Minibinder mutants against a germin-like protein

The target is a germin-like protein from lamiids.

Target sequence: MYGLNTLGVSLVRADFEPKGLIPLHTHPRATELITVLEGTIYAGFLLPAENIFKSRLFSKILKPGDVFVVPQGLVHFQYNVGRTNATILASFNSQNSGFVMIPNIIFASDPPILDDVLAKGFQLNKKVIQQLRKKFA

Starting binder sequence: GRVRVILEIRYRDGRFRFPVIVARYASPDSDDPTVETQRARTLDEGWRLLQEKAAAAGAFMQMRVRN

Folding the sequences together gives this model.
């Protein structure tokens, strides 16, 4: 047995340059515990609000020694808001947490979602949708 | 030697790109590091592969998040 990862948990160290961003994403098969080792991390996750057309953001500015829990499957992010490098440890209660990057699955799917669907759904004109597709191609 | 399984996230020209997966590890029988580079077709596939390699080696996975 090589390490803790073989016992149903896994560990990731993430090192962020200033303004480094892990954008909106989800881990479909695990809860994540984030511990900040160094620097300043803005992290948050999204839940539905009582208004079905809105969401609630749970977020925190995390400093060394702070912890933050992202419940399984929730859309979330981590962002270095400091002027120096930041380091976190991310612990998962799975050896196969998954990693789904939200902007990429929307704008870079294969085959692509029809422009009309994205434009209507986001309430944007098709030219903006086409620009977003190019950024994620 | 220490095993490192690396995923890099970086932005270029104002765009987000899928990172290159790099694994670095040392053989128990040698001081020379072994480097393995593997590209994944999707981020989920790459994430799974890195978690598997880290687990097999008793190591942690490293992400590098660059501006």
């Amino acid at each position: 047995m090589y390490g803790l990862n073989t016992l149903g948990v896994s560990l990731v160290r993430a090192d962020f340059e200033p303004k480094g961003l892990i954008p909106l994403h989800t881990h479909p098969r695990a809860t994540e515990l984030i511990t900040v080792l160094e620097g300043t991390i803005y992290a948050g996750f999204l839940l539905p609000a009582e208004n079905i057309f809105k969401s609630r953001l749970f977020s925190k500015i995390l400093k060394p020694g702070d912890v933050f829990v992202v419940p399984q499957g929730l859309v979330h992010f981590q962002y270095n808001v400091g002027r120096t490098n930041a380091t976190i440890l991310a612990s998962f209660n799975s050896q196969n947490s998954g990693f789904v990057m939200i902007p990429n699955i929307i704008f870079a799917s294969d085959p692509p979602i029809l422009d009309d669907v994205l434009a209507k759904g986001f309430q944007l004109n098709k030219k903006v949708i086409q620009q977003l597709r190019k950024k994620f191609a | 030697g220490r095993v490192r399984v690396i995923l890099e996230i970086r932005y270029r020209d104002g765009r987000f790109r899928f990172p290159v997966i790099v694994a670095r590890y040392a053989s128990p029988d040698s001081d020379d590091p072994t480097v393995e580079t593997q590209r994944a077709r999707t981020l989920d596939e790459g994430w799974r592969l890195l978690q598997e390699k880290a687990a097999a080696a008793g190591a942690f996975m490293q992400m590098r998040v660059r501006n």

All structures here are computed models, and all binding outcomes are predictions rather than measurements.

1. Checked in silico, Q51L with A57I looks like a binding downgrade from the starting design. In the binder's helix, Gln51 hydrogen-bonds to target Ser10 and Ser97, while Ala57 grazes target Tyr2. The mutant has no reliable pose. Leucine may suit those polar surroundings poorly, though the added bulk at 57 could also be responsible.

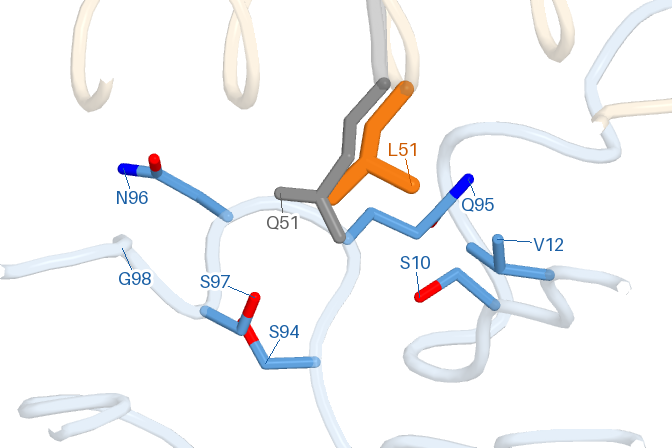
Q51L near target Ser10 and Ser97, with the old side chain gray, the new one orange and target residues blue. In every panel, a dashed line is a polar contact in that particular model; only those that persist from model to model count as bonds in the text.

2. The Y11W, R15D mutant is expected to bind less avidly than the running best. Binder Tyr11, on the first strand, rests against target Leu21, and binder Arg15, on the second, lies along target Lys135. The model cannot place the mutant with confidence, so the larger ring and the charge reversal both remain suspects.

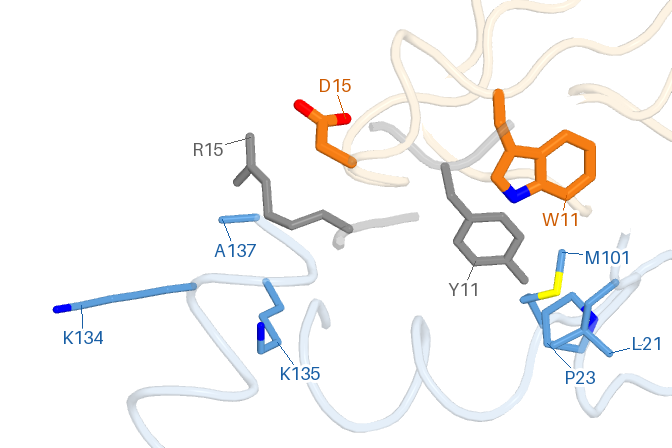
Y11W and R15D laid onto the earlier design's pose, near target Leu21, Pro23 and Lys135.

3. A55D with V65G, predicted binding outlook: likely negative. Binder Val65, on the fifth strand, pairs its backbone with target Asp15 and Glu17 and nestles among target Phe16, Gly20, Leu21 and Ile22. Glycine removes that side chain and favors strands less, which may explain why no convincing complex forms. The other mutation puts a charge where the binder's helix meets target Asn5.

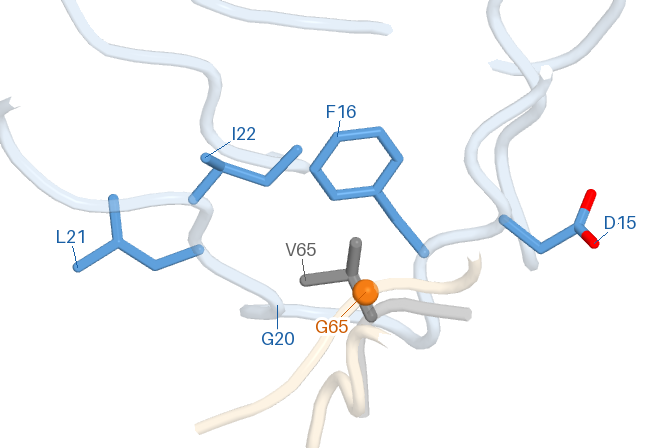
V65G beside target Phe16, Gly20, Leu21 and Ile22.

4. Consider F18Y with W47K, which is predicted to worsen binding. Trp47 reaches from the binder's helix to target Val12, His27, Phe92, Gly98 and Phe99, with hydrogen bonds to Ser97 and the Gly98 backbone. Binder Phe18, in a loop, makes no lasting contact. The mutant's placement is uncertain, plausibly because a charged, flexible lysine cannot replace a broad ring on this largely nonpolar patch.

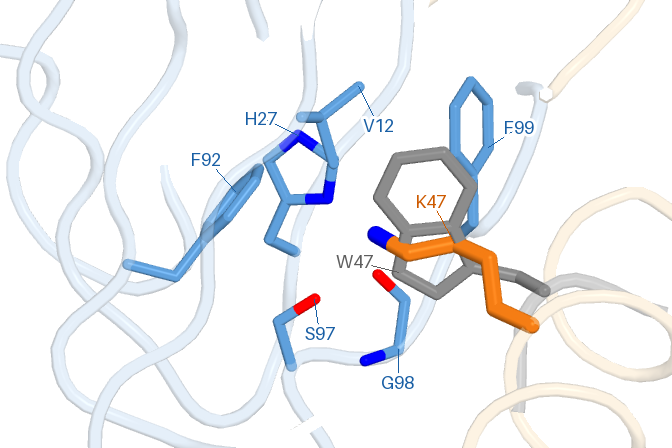
W47K laid onto the earlier design's pose, among target Val12, His27, Phe92 and Phe99.

5. Against the target, the R15Y, Q51N mutant is predicted to perform on par with the running best. Binder Tyr15 gives up the contact with target Lys135. Binder Asn51 keeps a neutral amide but is shorter, and only brushes target Ser10, Val12 and Gln95. The original glutamine's hydrogen bonds therefore seem dispensable. Neither mutation is kept.

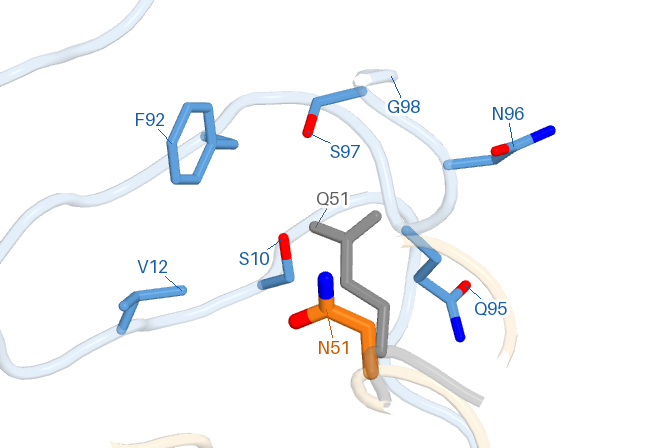
Q51N near target Ser10, Val12, Gln95 and Ser97.

6. Checked in silico, W47I with F60Y looks like a step down in binding. Isoleucine keeps binder position 47 hydrophobic, but offers neither tryptophan's flat surface to target Phe92 and Phe99 nor its hydrogen bond to Ser97. Binder Phe60, a loop residue against target Leu11 and Arg13, gains a hydroxyl. No dependable pose emerges, and the lost tryptophan is the likelier, though unproven, cause.

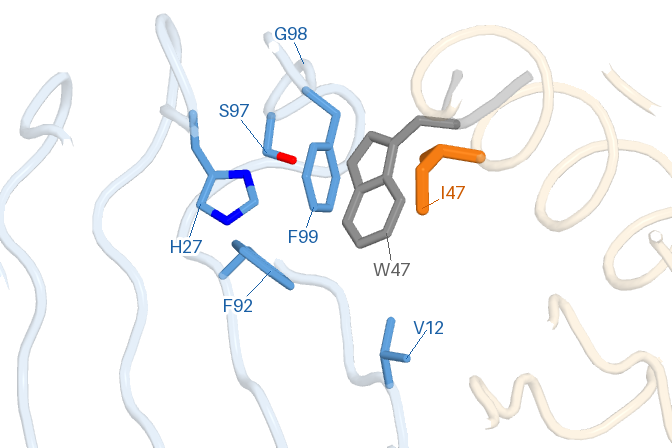
W47I among target Val12, Phe92, Ser97 and Phe99.

7. The Q51K, V65M mutant should, by prediction, bind less avidly than the running best. Lysine brings a charge to where binder Gln51 meets target Ser10 and Ser97. Methionine puts a long, flexible chain where the compact binder Val65 fits against target Phe16 and Ile22. Either could be a mismatch, and the modeled complex is too uncertain to distinguish them.

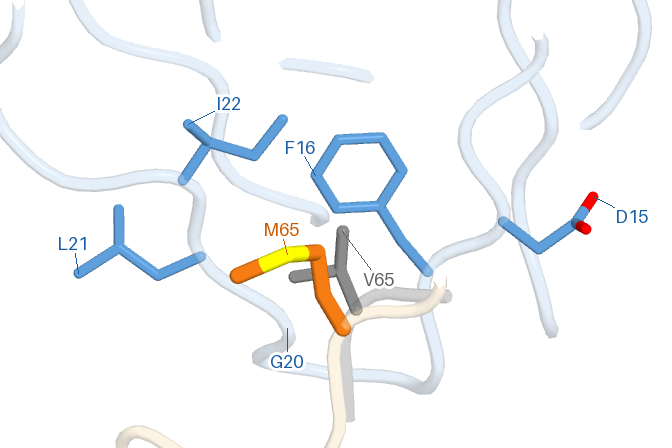
V65M beside target Phe16, Leu21 and Ile22.

8. L43V with R64F, predicted binding outlook: likely neutral. In the binder's helix, Val43 sits against target Phe99 and Met101 as leucine does, suggesting that a smaller hydrophobic residue suffices. On the fifth strand, binder Phe64 leans on target Asp15, which arginine only skims. The extra contact brings no evident gain, and the running best stands.

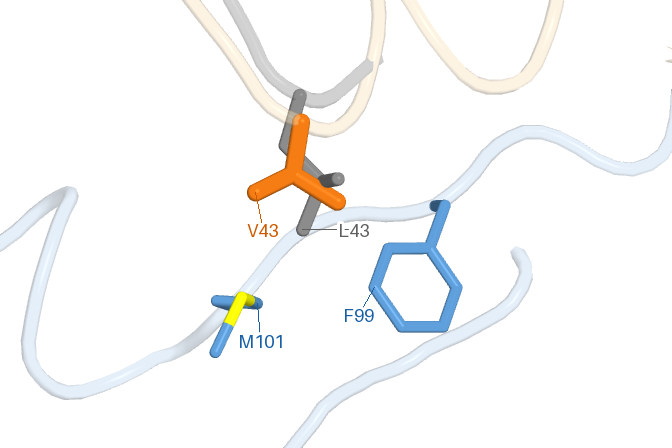
L43V beside target Phe99 and Met101.

9. Consider F18E with R64L, which tends to leave predicted binding alone. Binder Glu18, like phenylalanine, has no persistent contact, and binder Leu64, like arginine, just reaches target Asp15. Elsewhere, binder Gln51 loses its hydrogen bonds to target Ser97, another sign that they are not essential. This pair is not carried forward.

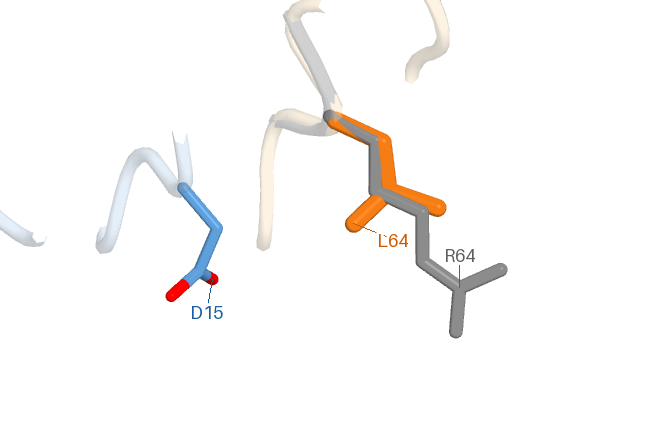
R64L beside target Asp15.

10. Against the target, the V65L, N67A mutant performs worse than the running best in the model. Terminal binder Asn67 touches target Lys19 and hydrogen-bonds through its backbone to target Glu17, a bond alanine could in principle keep. Leucine at binder position 65 is longer than valine and lacks its strand-favoring beta branch, so it may fit less well against target Phe16 and Ile22. Without a trustworthy pose, this remains an inference.

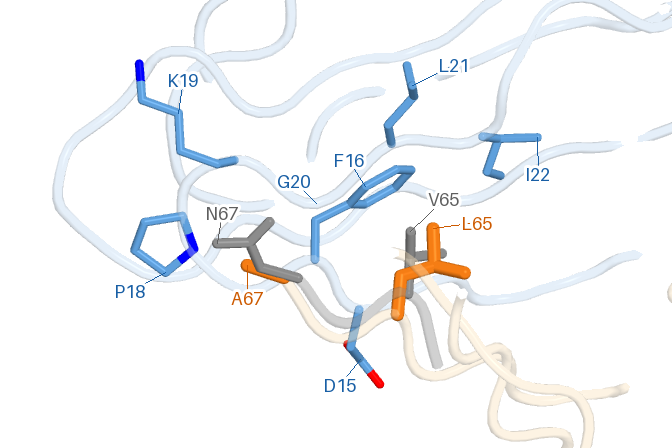
V65L and N67A near target Phe16, Lys19 and Ile22.

11. Checked in silico, L43N with A56L looks like a binding downgrade. Both positions lie in the binder's helix, where Leu43 covers target Phe99 and Met101 and Ala56 lightly touches target Tyr2. The mutant finds no well-defined placement. A polar amide probably suits the greasy patch poorly, although crowding from binder Leu56 cannot be excluded.

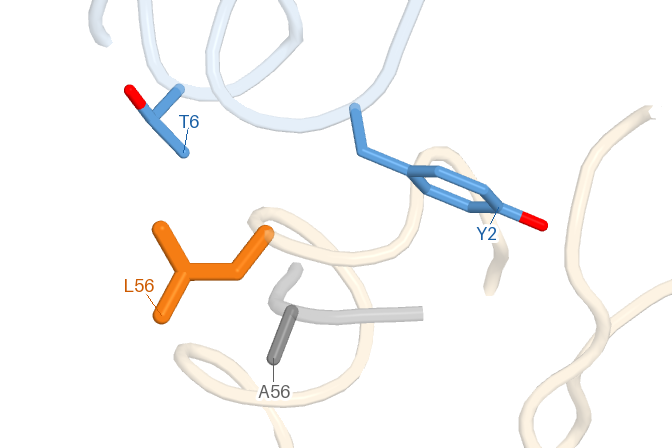
A56L near target Tyr2 and Thr6.

12. The F18Y, I21R mutant is expected to bind far more avidly than the running best, and both mutations are carried forward. Binder Tyr18 now grazes target Met101, while binder position 21, on the third strand, has no stable contact before or after. Binder Gln51 gains a hydrogen bond to the backbone of target Gln95. Meanwhile, binder Asp44 loses its salt bridge to target Arg29 and its hydrogen bond to the target Phe99 backbone, and binder Trp47 leaves target His27. These contacts do not explain so large a gain, and neither mutation can be credited alone.

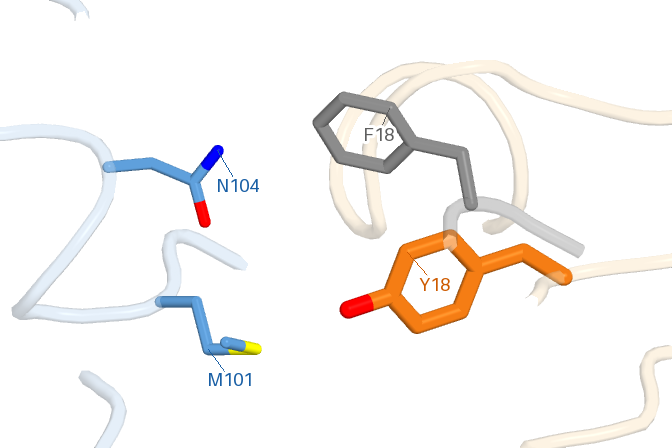
F18Y near target Met101 and Asn104.

13. W47M with R66N, predicted binding outlook: likely negative against the new running best. Binder Met47 retains only target Phe99, giving up Val12, Phe92, Gly98 and the hydrogen bond to Ser97. On the fifth strand, binder Asn66 still touches target Glu17 but cannot form arginine's salt bridge. Binder Asp44 gains contact with target Phe99, and binder Asn67 trades its hydrogen bond to target Glu17 for one to the Leu21 backbone. These shifts apparently fail to offset the lost packing and charge pairing.

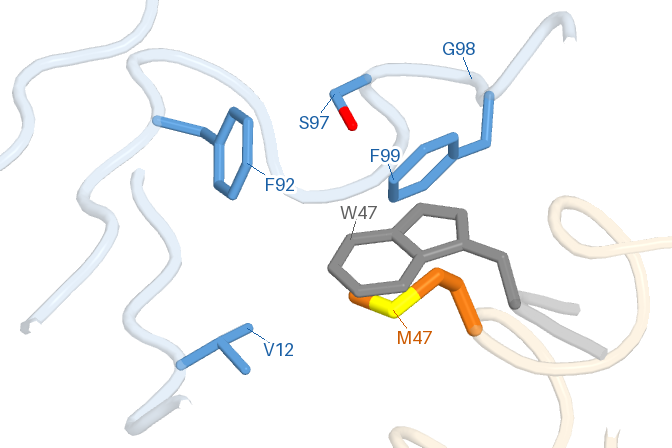
W47M among target Val12, Phe92, Ser97 and Phe99.

14. Consider I9Y with V65T, which is predicted to worsen binding sharply. Binder Ile9, on the first strand, and binder Val65 both press against target Ile22. Threonine keeps valine's shape but swaps a methyl for a hydroxyl, while tyrosine adds both bulk and polarity. No credible pose results, suggesting that this hydrophobic cluster tolerates one or both changes badly.

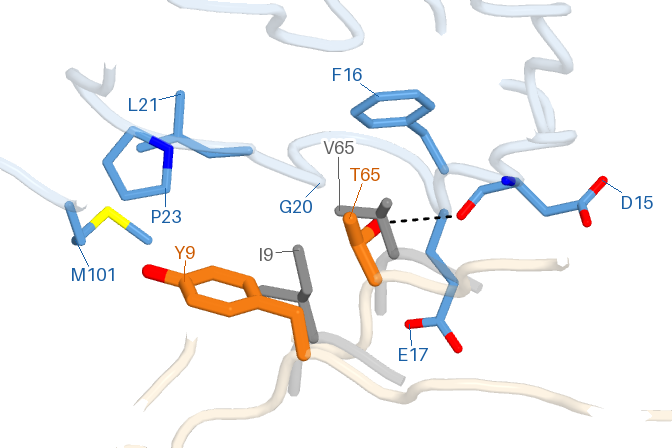
V65T and I9Y near target Phe16, Leu21, Pro23 and Met101.

15. Against the target, the Y18W, R41K mutant is predicted to perform better than the running best, and replaces it. Binder Trp18 settles onto target Met101, which tyrosine hardly reaches. Binder Lys41, also in a loop, drops arginine's faint contact with target Ala137. Binder Asp44 now lies against target Phe99 and regains the hydrogen bond to its backbone. The larger ring against methionine is a plausible source of the gain, though neither mutation is tested alone.

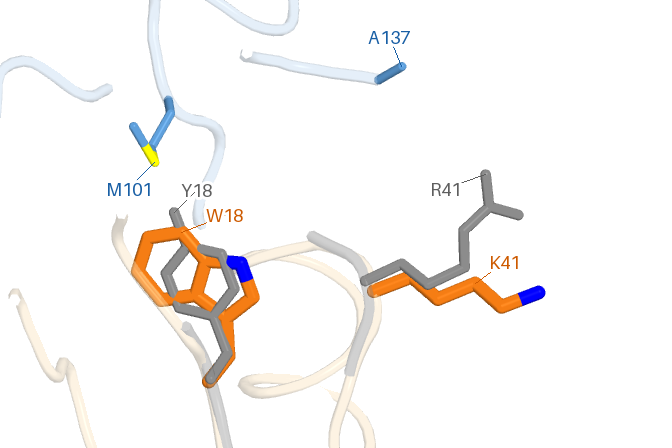
Y18W and R41K with target Met101 and Ala137.

16. Checked in silico, L50I with R64H looks like a large binding downgrade. In the binder's helix, Ile50 loses leucine's glancing contact with target Val12, while binder His64 skims target Asp15 much as arginine does. The contacts do not account for the drop. Since position 64 accepts other residues in mutants 8 and 9, one possibility is that beta-branched isoleucine unsettles the helix.

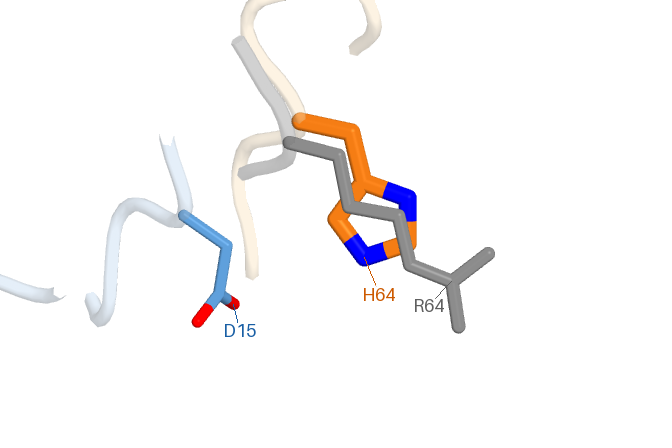
R64H beside target Asp15.

17. The R15K, M63Y mutant is expected to bind far less avidly than the running best. Binder Arg15 by now hydrogen-bonds to the backbone of target Lys135, whereas lysine only brushes that residue and Ala137. On the fifth strand, binder Tyr63 keeps methionine's contacts with target Val12, Ala14 and Phe99 and its backbone pairing with Arg13 and Asp15. However, binder Trp47 loses target Phe92 and Ser97, and binder Asp44 loses its backbone pairing with target Phe99. The rigid ring may displace these neighbors, and the lost bond at 15 may contribute.

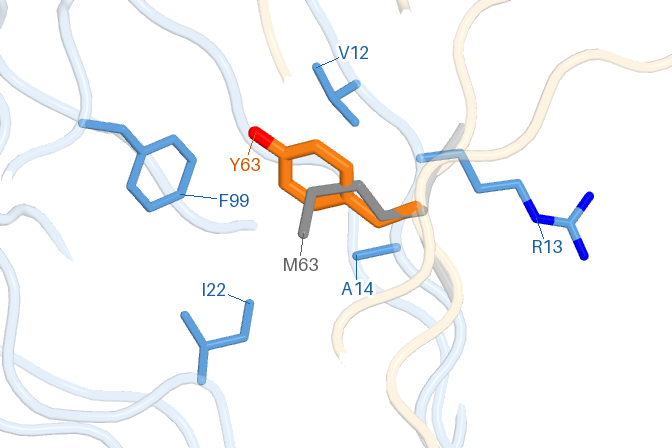
M63Y among target Val12, Ala14 and Phe99.

18. R15M with L43N, predicted binding outlook: strongly negative. Binder Met15 cannot make arginine's hydrogen bond to target Lys135, and binder Asn43 leaves target Phe99 and Met101 for a slight touch on Asn104. Binder Ile9, Trp18 and Gln51 also lose their contacts with target Ile22, Met101 and Gln95, respectively. New contacts from binder Tyr11 to target Leu21 and Pro23, and from binder Gln62 to target Asp15, do not appear to compensate. As in mutant 11, polarity at 43 is a likely but unisolated cause.

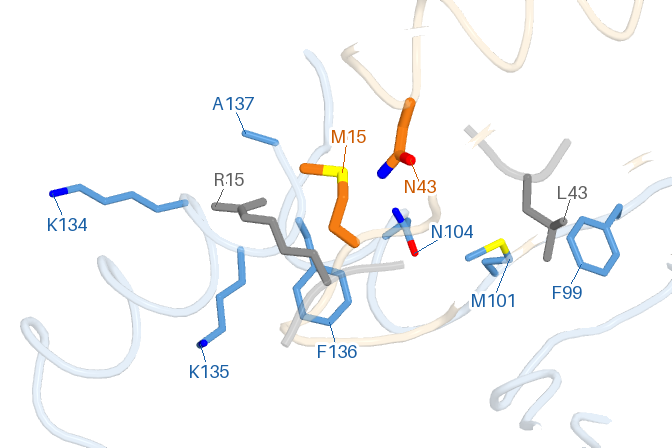
R15M and L43N near target Phe99, Met101, Asn104 and Lys135.

The overall best is mutant 15, which carries F18W, I21R and R41K relative to the start. It is predicted to bind far better than the starting design, with a confidently modeled interface.

Final binder sequence: GRVRVILEIRYRDGRFRWPVRVARYASPDSDDPTVETQRAKTLDEGWRLLQEKAAAAGAFMQMRVRN

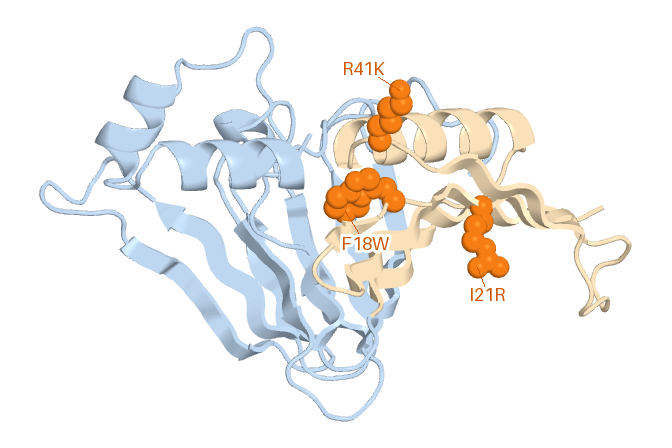
The whole final complex, with the target pale blue, the binder pale orange and side chains that differ from the start as orange spheres.

The predictions favor a binder that pairs its backbone with target Arg13, Asp15 and Glu17, here through binder Met61, Met63 and Val65. Along this binder edge, they favor flexible methionine at 63, compact nonpolar valine at 65 and arginine at 66 opposite target Glu17. Binder Ile9 adds hydrophobic packing against target Ile22.

In the binder's helix, they favor tryptophan at 47 to span target Val12, Phe92 and Phe99, leucine or valine at 43 against target Phe99 and Met101, and a neutral amide at 51. Binder Asp44 and Arg15 supply hydrogen bonds to the target's backbone. The predicted gains accompany larger aromatic residues at binder position 18, reaching target Met101, together with binder Arg21 and Lys41, whose roles are unresolved.

The binder changes to avoid are replacing Trp47, resizing Val65, adding polarity at 43 or 65, and placing tyrosine at 9 or 63. The L50I, R64H pair is also disfavored despite its faint contacts. Because every mutant carries two mutations, each single-position preference remains an inference.